A tyrosine on a helix stands out among the leucines, valines and alanines that line much of this binding site. It belongs to the target, a tetratricopeptide (TPR) repeat protein from Actinomycetes, and the sequence used here may be a single domain of that protein.

Target sequence: MSDEELRIKLEKLLGQLADNPDDPELYRQIAYTHDGLGLEHEAVPYYEKTLELGASDRRGTWTGYGSTLRVIGRFEDAVKAFDKGLEEFPGDPAMRAFRAMALYNLDRSREAVAELLRVLVDKEQLGGYERAAAYYAENLDETI

Starting design, a 70-residue minibinder: MKKFKASDFSDINDGGYVIYVLFVMLEKDPKSSDLIELLYLTYQNEKDRLPEEVREEVEEIYEEYLKSRQ

Predicted complex (target, then binder):
Amino acid sequence: MSDEELRIKLEKLLGQLADNPDDPELYRQIAYTHDGLGLEHEAVPYYEKTLELGASDRRGTWTGYGSTLRVIGRFEDAVKAFDKGLEEFPGDPAMRAFRAMALYNLDRSREAVAELLRVLVDKEQLGGYERAAAYYAENLDETI
Amino acid sequence: MKKFKASDFSDINDGGYVIYVLFVMLEKDPKSSDLIELLYLTYQNEKDRLPEEVREEVEEIYEEYLKSRQ
């Protein structure tokens, strides 16, 4: 969707919100539309409101919220957001991977790499090396 | 290093999320042996499903890494 189409969508959604201020779906769509326009700072309060009101797609909403917080440099808040999403969706591989990215931004690189290894092990994405990778996730100072 | 978007990996399995994240982390730390080794390991399992541009970039990164580790 082009930026012009997204701006038209945003104007329509904001008009609908004025008439329906308690509709979580409107807040969710407004948050996503701001992100699509590169307006991540503006998206944050809409993410928070839709989660408060009961977003229908909570998996996608937590993922978007945490990712938006990371993009604007709020790395610790991004980790907290992903942690809350993972309470609702334990083991979600996208949230775990994006959380690892925020940990890396915080100079917690060993934790980030270990978590990425564990995601690959849990999802059997290493072509038979899962046992070795699981060991190295706990022992990242060892050489192969 | 080429920049990629999350949508470049949207049609692959959970390993695609890890590959995308590794590219973003490598932008910040391009000489990390841990990131490069994990990228290559993940890539080998996914390469038939990855866009050619992604495959070429991973191979270039790993080749340069091996030269630096003489």

All structures and binding outcomes described here come from computational prediction, and none has been measured.

The binder's first helix lies against a largely nonpolar target surface that includes Ala97, Phe98, Met101 and Leu116. Its second helix runs from the target's tyrosine, Tyr104, past Leu117 and Leu120 to a target loop bearing Gln125 and Leu126. Each step makes substitutions in the working design, the best binder so far, and is judged against it.

## Step 1: Position 29

The substitution p.Asp29Tyr is predicted to weaken binding. Asp29, in the loop between the binder's helices, rests against target Tyr104 and forms a hydrogen bond with it. The variant cannot be placed reliably, but a bulky ring probably fails to reproduce the bond made by the short carboxylate.

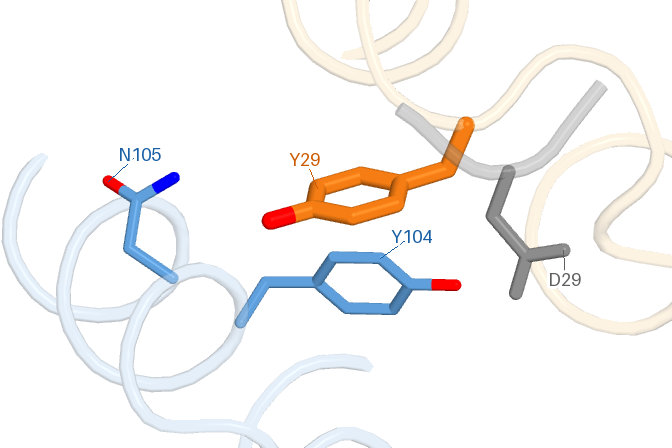
The p.Asp29Tyr substitution, with the old side chain in gray, the new one in orange, and target Tyr104 and Asn105 in blue. Here and below, any dashes link polar atoms that lie close in one sampled model; the text counts only contacts that most of the models share.

## Step 2: Position 25

With p.Met25Val, predicted affinity decreases. From the binder's first helix, Met25 reaches both Tyr104 and Leu116 of the target. The new contacts are uncertain, although valine is plausibly too short to span these partners, and its branched shape is less suited to a helix.

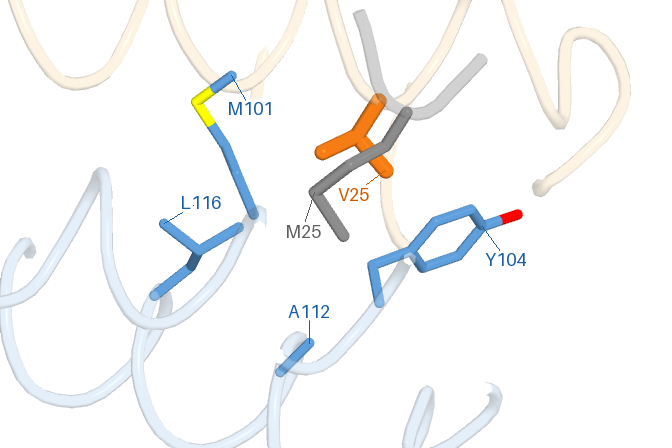
The p.Met25Val substitution with target Met101, Tyr104, Ala112 and Leu116.

## Step 3: Position 21

The modelled interaction gets weaker with p.Val21Lys. Val21 of the binder's first helix nestles among target Ala97, Phe98, Met101 and Leu116. No dependable arrangement emerges for lysine, whose charge would presumably be costly to bury among these nonpolar groups.

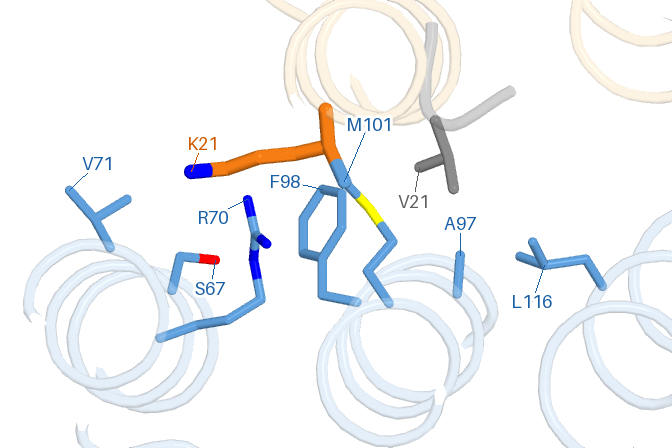
The p.Val21Lys substitution with target residues including Ala97, Phe98, Met101 and Leu116.

## Step 4: Positions 29 and 35

The pair p.Asp29Tyr + p.Leu35Val is predicted to be damaging. Both original binder residues touch target Tyr104, with Leu35 reaching it from the second helix. The variant's geometry is unresolved, and because p.Asp29Tyr is unfavorable alone, the effect of shortening Leu35 cannot be separated out.

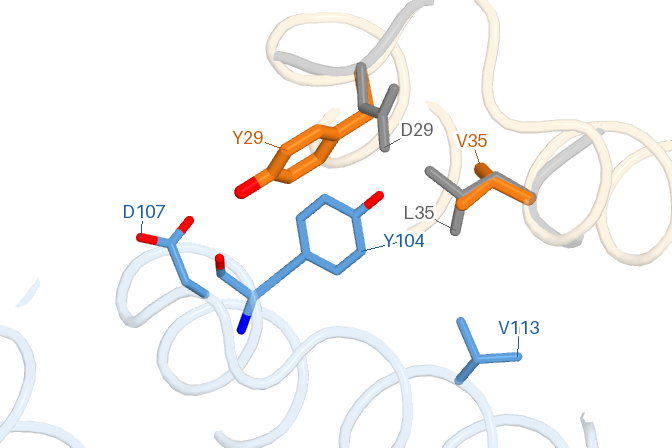
The p.Asp29Tyr + p.Leu35Val variant laid onto the working design's pose, with target Tyr104, Asp107 and Val113.

## Step 5: Positions 29 and 45

Predicted binding is reduced by p.Asp29Tyr + p.Asn45Thr. Asn45, on the binder's second helix, hydrogen-bonds to the backbone of target Gln125 and lies against that residue and Leu126. Threonine may lack the reach for this bond, but the variant's placement is unreliable, and the tyrosine alone could explain the loss.

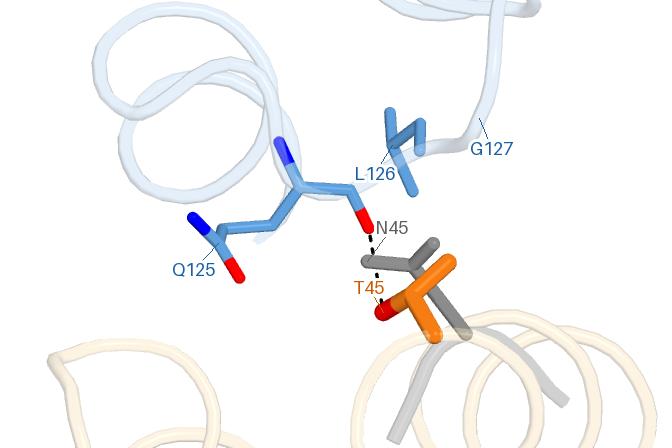
The p.Asn45Thr substitution with target Gln125, Leu126 and Gly127.

## Step 6: Position 21

Predicted affinity decreases with p.Val21Trp. Tryptophan is hydrophobic, yet the model finds no convincing fit for it where valine meets target Ala97, Phe98, Met101 and Leu116. Taken with the lysine result, this suggests a pocket that restricts size as well as polarity.

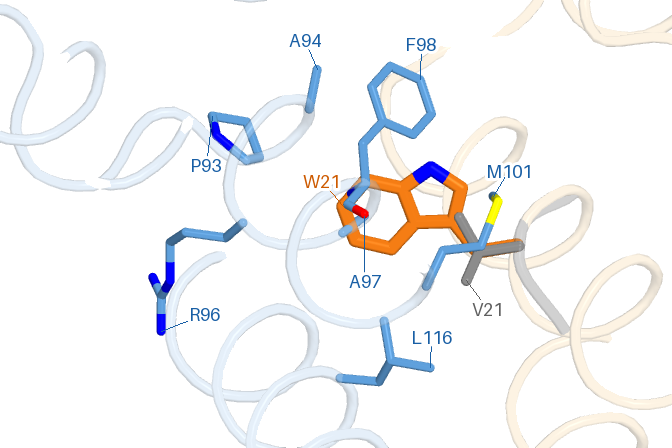
The p.Val21Trp variant laid onto the working design's pose, with target residues including Ala97, Phe98, Met101 and Leu116.

## Step 7: Positions 41 and 45

Together, p.Leu41Lys + p.Asn45Ser are predicted to weaken binding. Binder Leu41 and Asn45 both lean on target Leu126, and what their replacements touch is unclear. Lysine brings charge to a nonpolar contact, while serine may be too short to bond with the target's loop backbone, so either could be responsible.

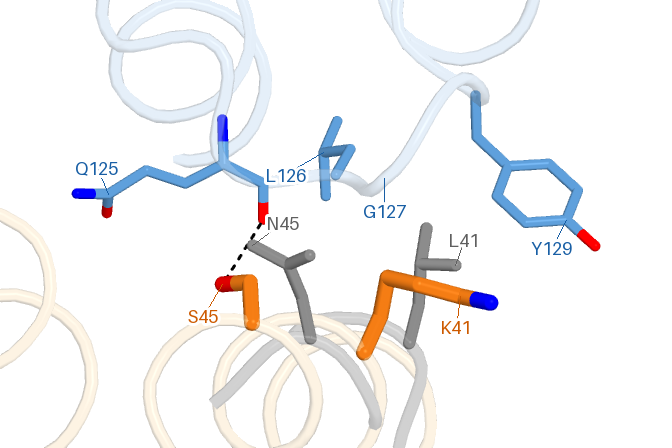
The p.Leu41Lys + p.Asn45Ser substitutions with target Gln125, Leu126, Gly127 and Tyr129.

## Step 8: Positions 15 and 24

With p.Gly15Met + p.Val24Ile, the modelled interaction gets weaker. In the binder's first helix, Gly15 only grazes target Gln125, and Val24 sits against target Met101. Both replacements add bulk and might crowd the interface, but without a trustworthy structure or separate variants, neither can be singled out.

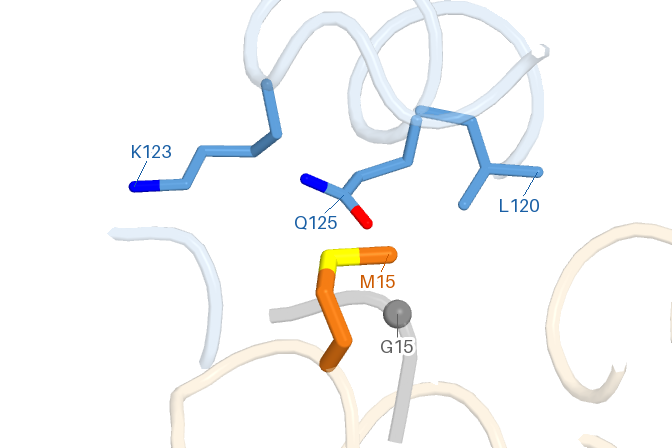
The p.Gly15Met substitution with target Leu120, Lys123 and Gln125.

## Step 9: Position 46

The substitution p.Glu46His is predicted to strengthen binding and enters the working design. Glu46, on the binder's second helix, makes only marginal contact with target Gln125, whereas histidine lies against it and forms a hydrogen bond. The imidazole ring likely suits glutamine because it combines a flat surface with nitrogens that can donate or accept such bonds.

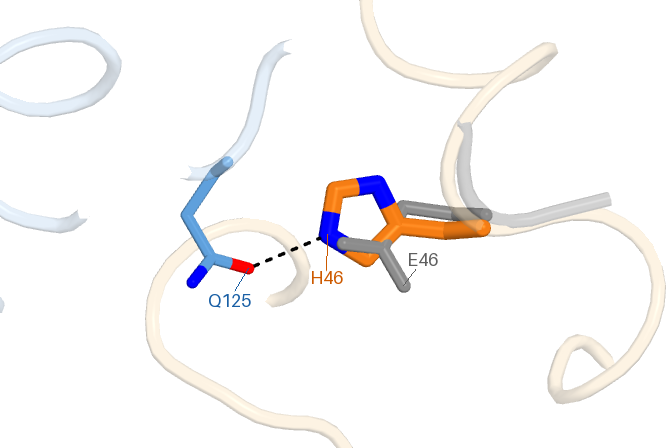
The p.Glu46His substitution with target Gln125.

## Step 10: Position 15

Predicted binding is improved by p.Gly15Ala, which is carried forward. Glycine scarcely reaches target Leu120 and Gln125, but alanine settles against Gln125, and binder His46 gains a hydrogen bond to that residue's backbone. A methyl group may fill a small gap that methionine would overfill, and alanine also favors helix formation more than glycine does.

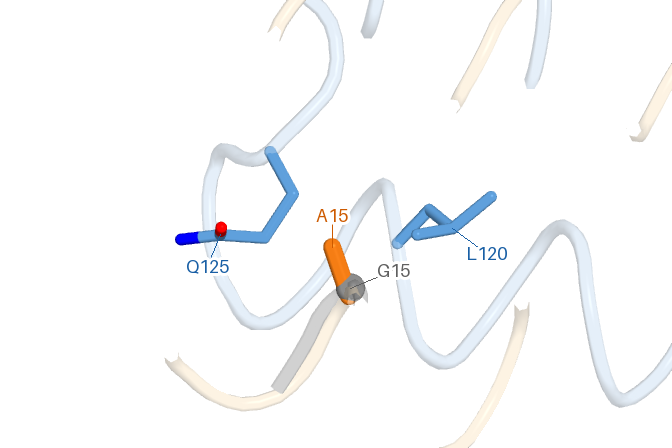
The p.Gly15Ala substitution with target Leu120 and Gln125.

## Step 11: Positions 18 and 38

The combination p.Val18Lys + p.Leu38Phe is predicted to be severely damaging. Binder Val18 contacts target Leu116, Val119 and Leu120, while binder Leu38 meets Leu116 and Leu117 on the same target helix. The variant has no well-defined binding mode. A buried charge, an oversized ring or both could disrupt this hydrophobic center.

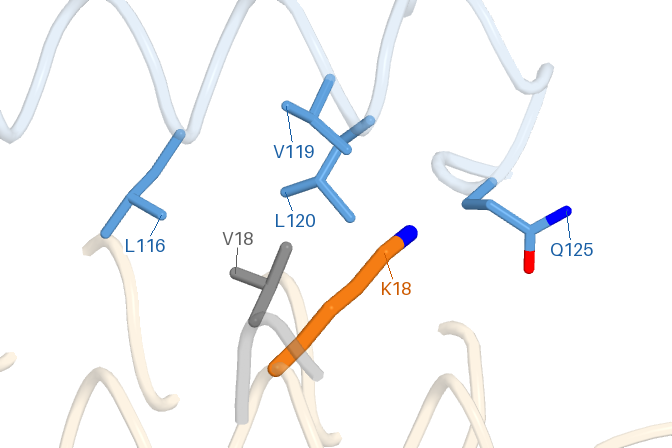
The p.Val18Lys substitution laid onto the working design's pose, with target Leu116, Val119, Leu120 and Gln125.

## Step 12: Position 21

With p.Val21Gln, predicted affinity decreases sharply. Glutamine cannot be positioned with confidence in valine's pocket, where the side chains of target Ala97, Phe98, Met101 and Leu116 offer its amide no good partner. Charged, bulky and neutral polar replacements all lose here, which points to a need for a compact nonpolar residue.

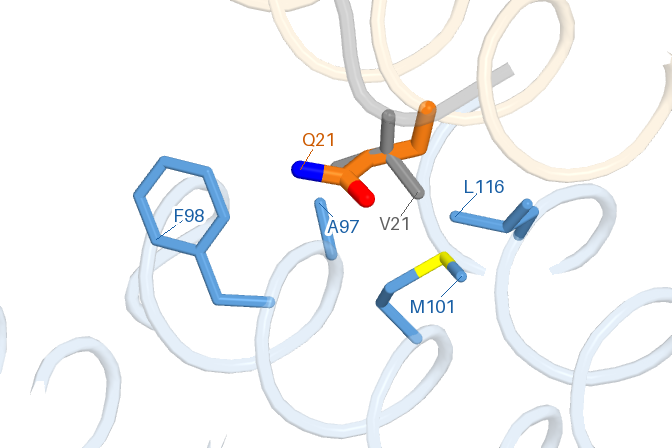
The p.Val21Gln substitution with target Ala97, Phe98, Met101 and Leu116.

## Step 13: Position 46

The substitution p.His46Phe is predicted to weaken binding. Phenylalanine still lies against target Gln125 but cannot form histidine's hydrogen bonds to its side chain and backbone. Binder Ala15 also loses its contact with that glutamine. A ring without polar atoms appears insufficient here.

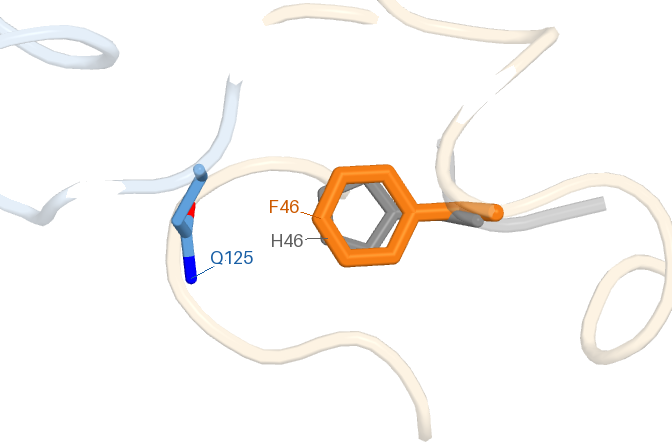
The p.His46Phe substitution with target Gln125.

## Step 14: Positions 34 and 35

Predicted binding is essentially unchanged by p.Asp34Thr + p.Leu35Ile, and the working design stays as it is. On the binder's second helix, threonine brushes target Val113 as lightly as aspartate does, and isoleucine preserves leucine's contact with target Tyr104. The similar contacts probably explain the similar outcome.

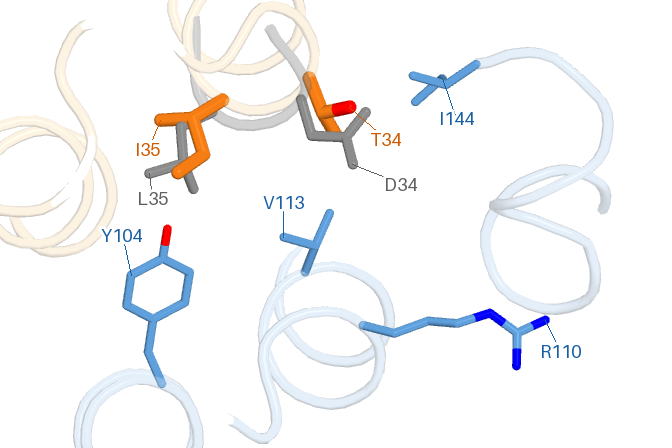
The p.Asp34Thr + p.Leu35Ile substitutions with target Tyr104, Arg110, Val113 and Ile144.

## Step 15: Position 38

The modelled interaction gets much weaker with p.Leu38Trp. Binder Leu38 fits against target Leu116 and Leu117, and no credible complex is obtained with tryptophan, whose indole is probably too large for the space. This makes it plausible, though unproven, that phenylalanine contributes to the loss in step 11.

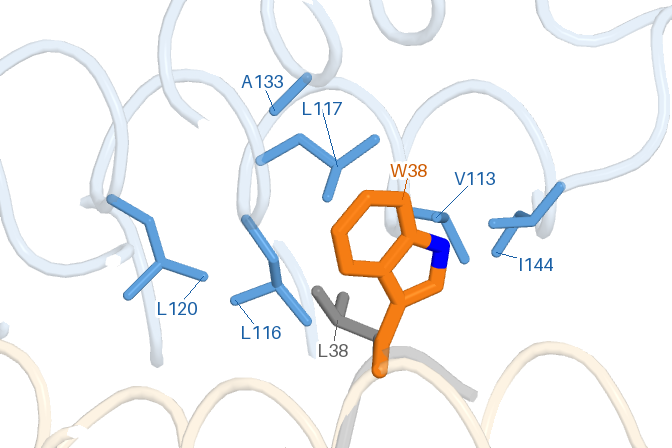
The p.Leu38Trp substitution with target residues including Val113, Leu116, Leu117 and Leu120.

## Step 16: Positions 14 and 34

With p.Asp14Pro + p.Asp34Glu, predicted affinity increases greatly, and both substitutions join the working design. Binder Pro14 keeps aspartate's contacts with target Pro93 and Lys123 and adds one with Gln125. It sits at the start of the first helix, where proline's rigid ring is often well accommodated. Binder Glu34, a methylene longer than aspartate, now rests against target Val113. Either substitution or both may supply the gain.

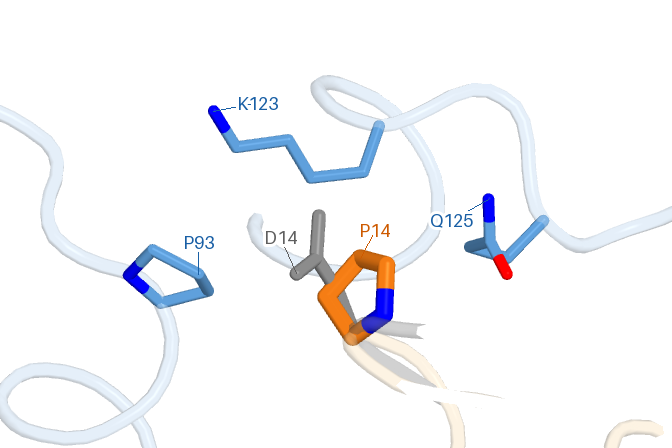
The p.Asp14Pro substitution with target Pro93, Lys123 and Gln125.

## Step 17: Positions 14 and 28

Predicted binding is greatly reduced by p.Pro14Asn + p.Lys28Arg. Asparagine still touches target Pro93 and Lys123 but gives up Gln125, and binder Asn45 loses the hydrogen bond it makes to the backbone of target Gly127 in the working design. On the binder's first helix, Arg28 retains lysine's contact with target Tyr104 and adds a salt bridge to Asp107. A looser hold on the target loop seems to outweigh the new ion pair, although neither substitution is tested alone.

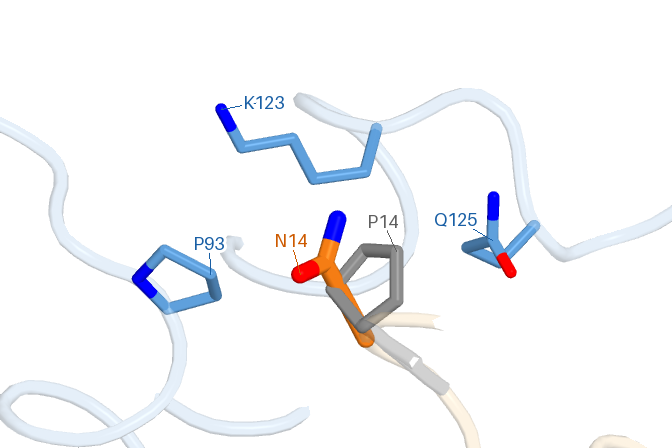
The p.Pro14Asn substitution with target Pro93, Lys123 and Gln125.

## Step 18: Position 46

The substitution p.His46Gln is predicted to be damaging. Glutamine preserves the hydrogen bonds to the side chain and backbone of target Gln125 but lacks histidine's close packing, and binder Leu41 loses a contact with target Tyr129. Read alongside the phenylalanine result, this suggests that position 46 benefits from having a ring and hydrogen bonds together.

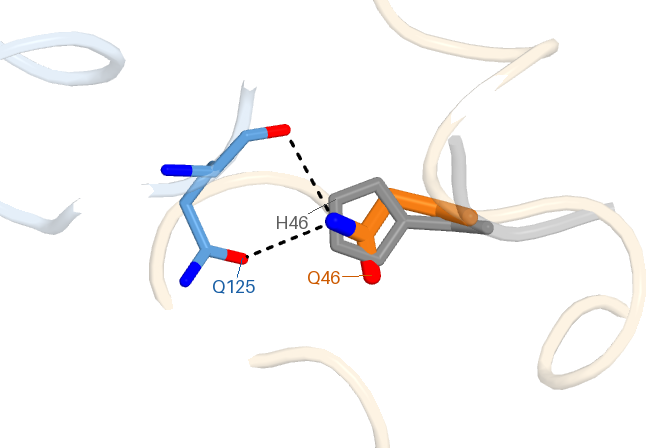
The p.His46Gln substitution with target Gln125.

## The resulting design

The best design is the one from step 16. It carries p.Asp14Pro + p.Gly15Ala + p.Asp34Glu + p.Glu46His, and its modelled interaction is far stronger than that of the starting design, with a confidently predicted interface.

Final sequence: MKKFKASDFSDINPAGYVIYVLFVMLEKDPKSSELIELLYLTYQNHKDRLPEEVREEVEEIYEEYLKSRQ

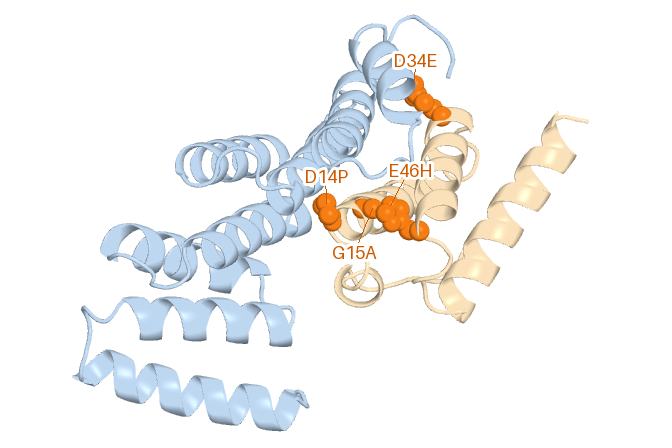
The whole final complex, with the target in pale blue, the binder in pale orange and side chains that differ from the start as orange spheres.

## What the target wants

The predictions favor an aliphatic center, with binder Val18, Val21, Met25 and Leu38 covering the target surface around Leu116. Position 21 does best with compact valine, position 25 with methionine's reach and position 38 with leucine. Near target Tyr104, the favored binder keeps the hydrogen-bonding Asp29 and either leucine or isoleucine at position 35.

Around target Gln125, the models prefer a small alanine at binder position 15 and a histidine at 46 that both packs and hydrogen-bonds, with Leu41 and Asn45 retained along the same target loop. Binder Pro14 and Glu34 are favored as a pair, their separate contributions unknown. The predictions argue against charged or polar groups in the hydrophobic center, against large rings at binder positions 21, 29 and 38, and against giving up contacts with the target loop for a salt bridge elsewhere.